The target is the bacterial sulfurtransferase-like selenium metabolism protein YedF: MVMCGTDSLGSGDRELGGKLMTSFLRTLEEMGEELWQLVFVNSGVKLAIETSEVLDDLKRLERNGTTILVCGTCLTHFELLEKKQVGVTTNMLDIVTAMQLADKVINV

The starting binder is a nanobody (VHH): EVQLVESGGGQVETGGSLRLSCQASGSISSLRRVAWFRQRPGKEREFVATIKIKKNKITYGSSVKGRFTISRDNAKSTVYLQMNSLKPEDTAVYYCYADARGSFSWGQGTQVTVSS

Residues are numbered sequentially along each chain, not by an antibody scheme. Every structure and binding outcome here is a computer prediction, not a measurement.

The site spans a helical face of YedF and nearby strands and loops. Target L101 sits among binder R33, A35, F37, F47, T50 and Y97, while binder R32 and K52 form salt bridges with target D103. The CDR3 backbone hydrogen-bonds to target G65 and T67, and binder F104 and W106 meet target D94. The starting design is the first incumbent, and each trial mutates whichever design leads at that point.

## Trial 1: R33->D

R33->D, in CDR1, scores below the incumbent. The arginine lies against target L101 and hydrogen-bonds to its backbone, whereas aspartate hardly reaches it. Binder K52 takes up that backbone bond but cedes its salt bridge with target D103 to binder K57. A short, acidic side chain is probably a poor substitute for a long hydrogen-bond donor here.

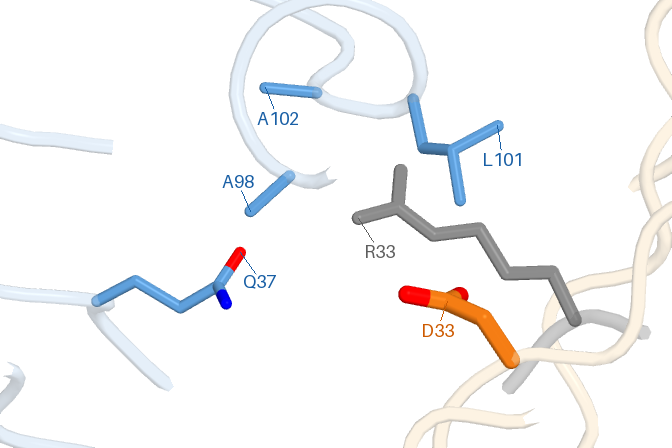
R33->D is shown with the old side chain in gray, the new one in orange, and target Q37, A98, L101 and A102 in blue. Here and below, any dashes link polar atoms that lie close in one sampled model; the text counts only contacts that most of the models share.

## Trial 2: R33->H/A35->M

Computed binding goes down sharply with R33->H/A35->M. Both original CDR1 residues touch target L101, but the mutant cannot be placed reliably on the target, so there are no new contacts to read. Methionine may crowd a space that suits alanine, although its effect cannot be separated from the histidine's.

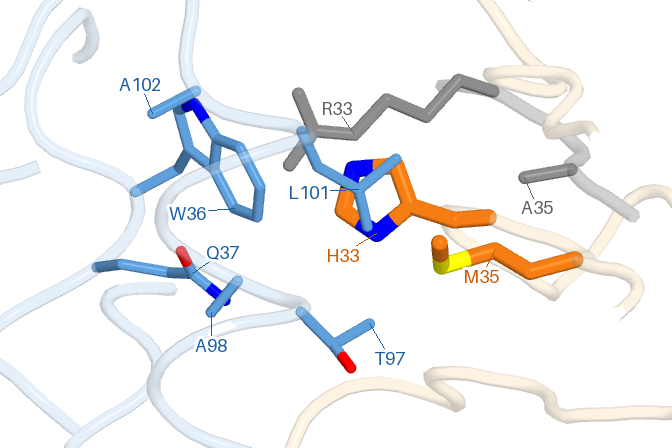
R33->H/A35->M is shown near target W36, Q37, T97 and L101.

## Trial 3: Y97->R/D99->Q

The CDR3 pair Y97->R/D99->Q comes out far behind in the prediction. In the incumbent, Y97 rests against target T97 and L101, while D99 only grazes target Q37. The mutant has no dependable binding arrangement. Putting a charge beside the target's leucine is a plausible cause, but neither mutation is tested alone.

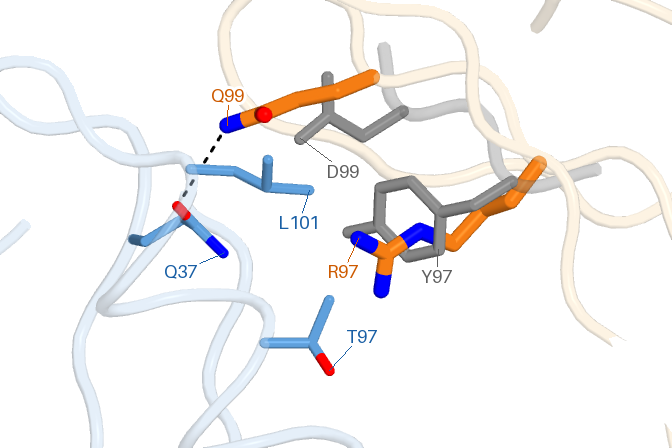
Y97->R/D99->Q appears with target Q37, T97 and L101.

## Trial 4: F104->Y

F104->Y, in CDR3, scores above the incumbent. Phenylalanine contacts target T67, L69 and D94. Tyrosine gives up T67, keeps its ring against L69 and D94, and adds hydrogen bonds to target T90 and D94. Its hydroxyl seems to suit a patch where polar groups border a hydrophobic residue. Elsewhere, binder R32 gains bonds to the backbone of target W36 and G65, while binder W106 loses touch with target L93. Y104 is carried forward.

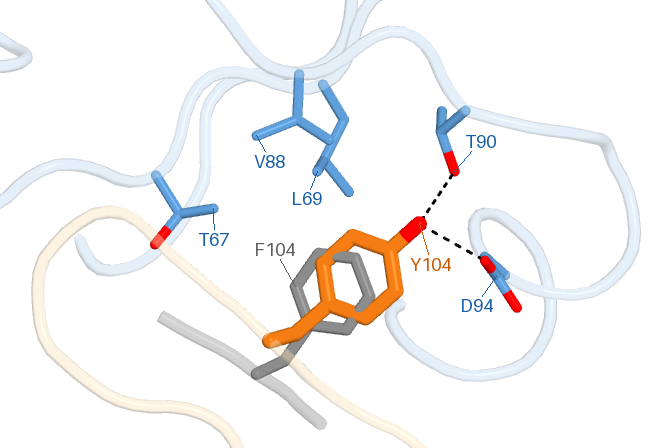
F104->Y is shown among target T67, L69, V88, T90 and D94.

## Trial 5: S29->L

S29->L is predicted to be harmless, scoring about level with the incumbent. Neither serine nor leucine makes lasting contact with the target from this CDR1 position, so the added hydrophobic surface presumably has nothing to cover. The incumbent keeps S29.

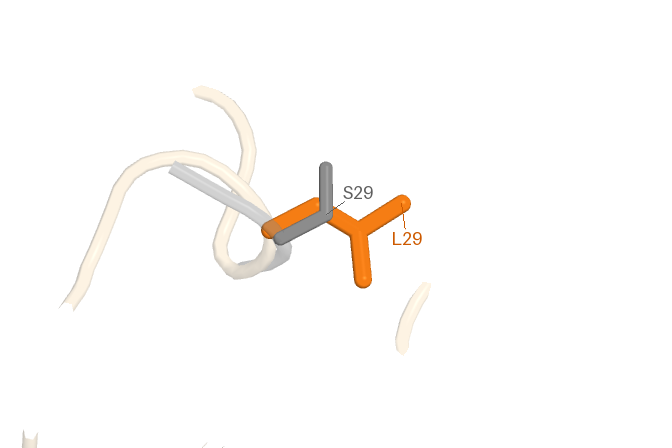
S29->L is shown with no target residue close enough to draw.

## Trial 6: R33->I/T50->P

R33->I/T50->P is far inferior by the score. Isoleucine preserves the arginine's contact with target W36 and L101, but its side chain cannot make the hydrogen bonds to target Q37 and the L101 backbone. In CDR2, proline touches target L101 as threonine does, yet binder A35 loses that contact. The missing bonds, proline's constraint on the backbone, or both may be responsible.

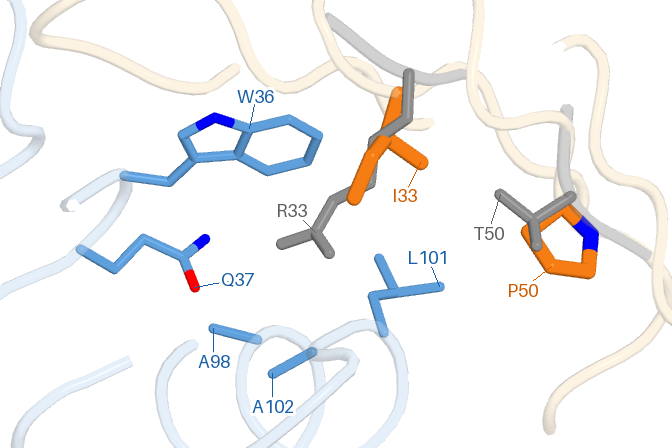
R33->I/T50->P appears beside target W36, Q37 and L101.

## Trial 7: R32->Y/Y97->L

R32->Y/Y97->L scores far below the incumbent. Tyrosine at binder position 32 still lies against target W36, but lacks the arginine's bonds to the W36 and G65 backbone. Leucine at position 97 only brushes target T97 and L101, which the larger ring covers. The whole nanobody shifts, suggesting that one or both original residues help to seat it.

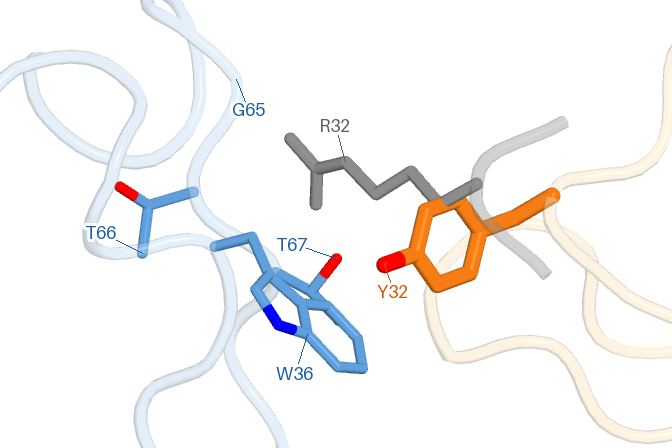
R32->Y is shown with target W36, G65, T66 and T67.

## Trial 8: R33->A/G102->Y

R33->A/G102->Y is predicted to be very harmful, and no trustworthy complex emerges. Alanine removes the side chain that reaches target W36, Q37 and L101. Tyrosine adds bulk where the glycine backbone of CDR3 hydrogen-bonds to target T67. Either change could disturb the fit.

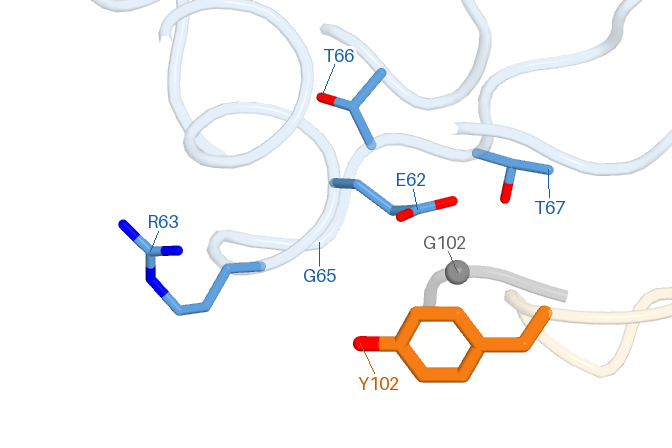
G102->Y is shown near target E62, R63, G65, T66 and T67.

## Trial 9: R33->Q/T50->V

With R33->Q/T50->V, computed binding goes up. Glutamine stays against target L101, though it drops the arginine's hydrogen bonds and its contact with target W36. Other binder residues step in: R32 bonds to target Q37, K52 to the target L101 backbone, and K55 pairs with target D103.

Valine has threonine's shape without the hydroxyl, which may make it a better neighbor for the same leucine. The credit cannot be divided between the mutations, and both join the incumbent.

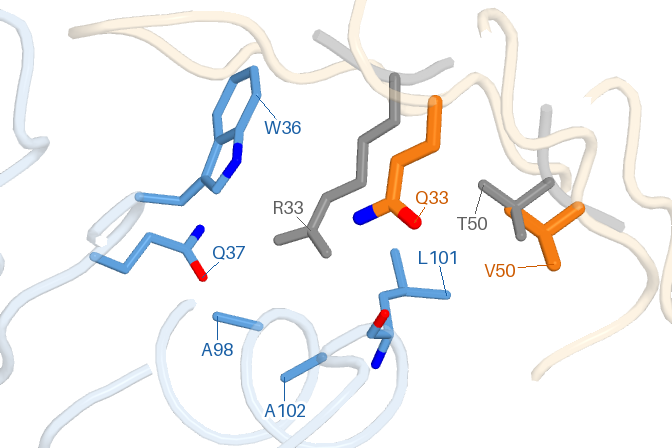
R33->Q/T50->V appears with target W36, Q37, A98, L101 and A102.

## Trial 10: D99->L

D99->L comes out ahead in the prediction. Where aspartate scarcely meets target Q37, leucine settles against target W36, Q37 and T67. It probably fills an underused space under CDR3 and avoids the cost of partly burying a charge. Binder R32 also trades its bond to target Q37 for a salt bridge with target E33 and a bond to the G65 backbone. L99 is carried forward.

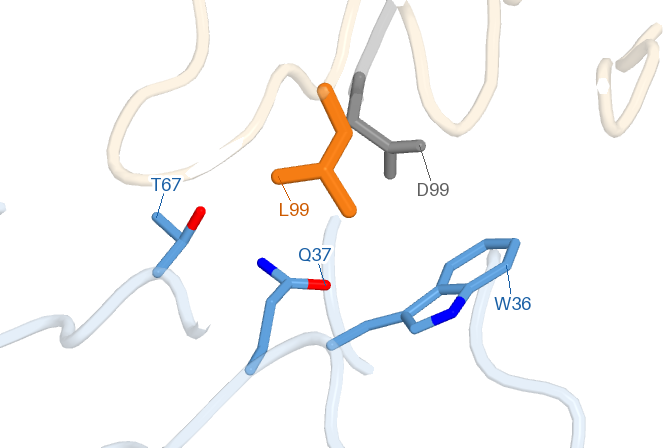
D99->L is shown beside target W36, Q37 and T67.

## Trial 11: Y104->K

Y104->K is inferior by the score. Lysine still touches target L69 and forms a salt bridge with target D94, but it loses the tyrosine's contact with V88 and hydrogen bond to T90. Matching the target's charge apparently does not make up for the ring and its hydroxyl.

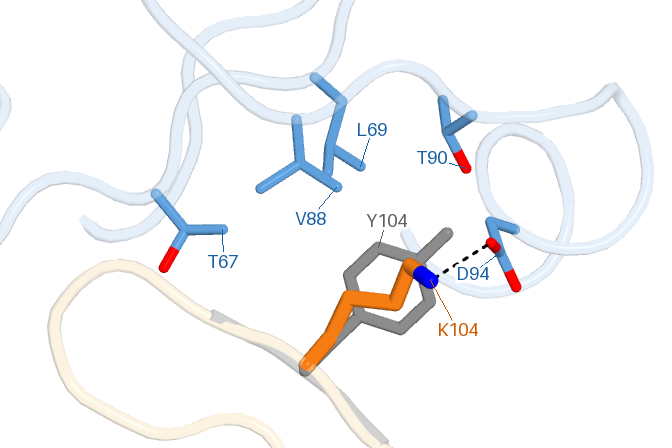
Y104->K appears among target L69, V88, T90 and D94.

## Trial 12: R32->K/Y104->I

Computed binding falls steeply with R32->K/Y104->I. Lysine keeps the arginine's contacts with target W36 and G65 but not its salt bridge to target E33, which also parts from binder R101 and pairs with binder K54. Isoleucine touches target L69 and D94 but misses V88 and the tyrosine's hydrogen bonds. Both positions lose polar interactions, so each may contribute.

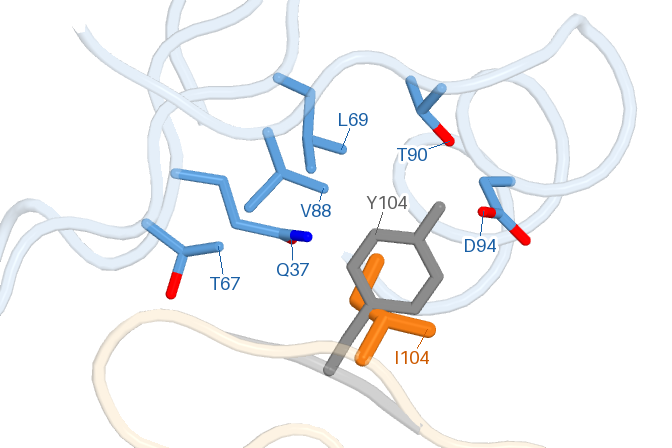
Y104->I is shown with target T67, L69, V88, T90 and D94.

## Trial 13: L99->G

L99->G scores below the incumbent. With no side chain, this position loses its hold on target W36, Q37 and T67. New bonds from other binder residues to the target backbone do not compensate. This supports the idea that leucine helps by filling space, beyond simply removing aspartate's charge.

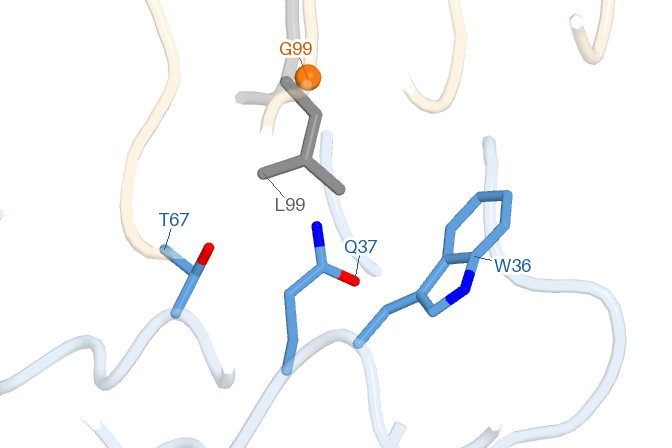
L99->G appears beside target W36, Q37 and T67.

## Trial 14: R32->P

R32->P comes out far behind in the prediction. Proline remains against target W36, but can neither pair with target E33 nor donate a hydrogen bond to the G65 backbone. Binder Q33 and K52 also lose contact with target W36. Besides removing the arginine's polar contacts, the rigid ring may alter the shape of CDR1.

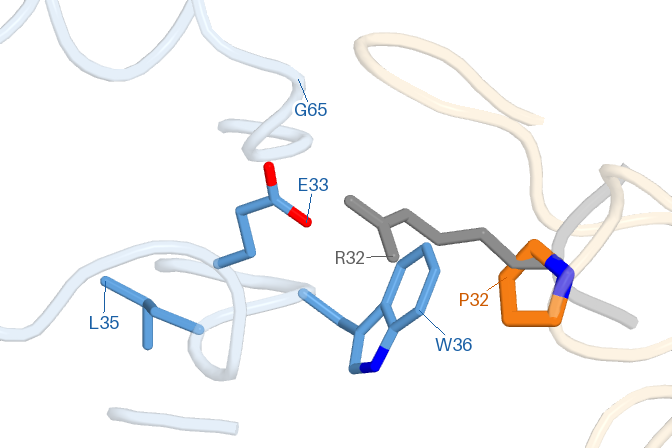
R32->P is shown near target E33, L35, W36 and G65.

## Trial 15: G102->N/Y104->W

G102->N/Y104->W is predicted to be harmful. Asparagine keeps the backbone bond to target T67, touches target G65 and bonds to the E62 backbone. Tryptophan spreads over more of the target and still hydrogen-bonds to D94, though no longer to T90. Meanwhile, binder L99, A100 and S103 all lose their contacts with target T67. The larger side chains may gain local contacts at the expense of the rest of CDR3.

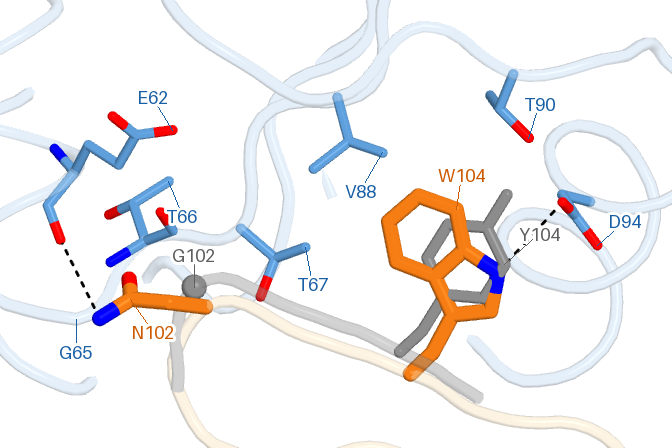
G102->N/Y104->W appears with target E62, G65, T67, V88, T90 and D94.

## Trial 16: Q33->R/K52->R

Q33->R/K52->R is far inferior by the score. Both arginines form salt bridges with target D103, but position 33 no longer touches target L101, and position 52 loses target W36 and the L101 backbone bond. The salt bridges from binder K57 to target D103 and binder R32 to target E33 also disappear. The arginines seem to displace useful interactions, though their separate effects are unknown.

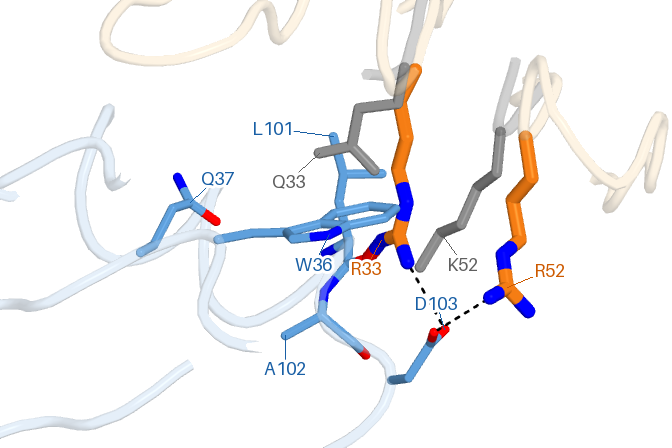
Q33->R/K52->R is shown with target W36, Q37, L101, A102 and D103.

## The resulting design

The best design carries R33->Q/T50->V/D99->L/F104->Y and scores far above the start, with a confidently predicted interface: EVQLVESGGGQVETGGSLRLSCQASGSISSLRQVAWFRQRPGKEREFVAVIKIKKNKITYGSSVKGRFTISRDNAKSTVYLQMNSLKPEDTAVYYCYALARGSYSWGQGTQVTVSS

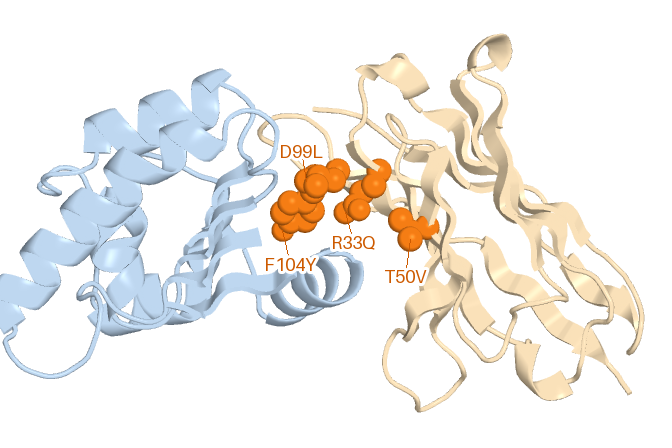
The final complex is shown with the target in pale blue, the binder in pale orange, and the side chains that differ from the start as orange spheres.

Against YedF, the predictions favor a largely hydrophobic cradle for target L101, built from binder A35, F37, F47, V50 and Y97, with Q33 alongside. Q33 and V50 are supported only as a pair, and F37 and F47 only by their contacts. In CDR3, the predictions favor a nonpolar side chain such as leucine at 99 to cover target W36, Q37 and T67. At 104 they favor tyrosine, the only residue tried there that hydrogen-bonds to both target T90 and D94.

Around this core, the preferred design keeps R32 to reach target E33, W36 and G65, K52 and K57 to meet target D103, and a CDR3 backbone close against target T67. The predictions argue against proline at binder position 32, aspartate at 33, aspartate or glycine at 99, and lysine at 104. More tentatively, since the evidence comes from paired mutations, they argue against replacing binder Y97 or enlarging A35 or G102. A new salt bridge or a bigger side chain is not predicted to pay when it costs the close fit and hydrogen bonds around it.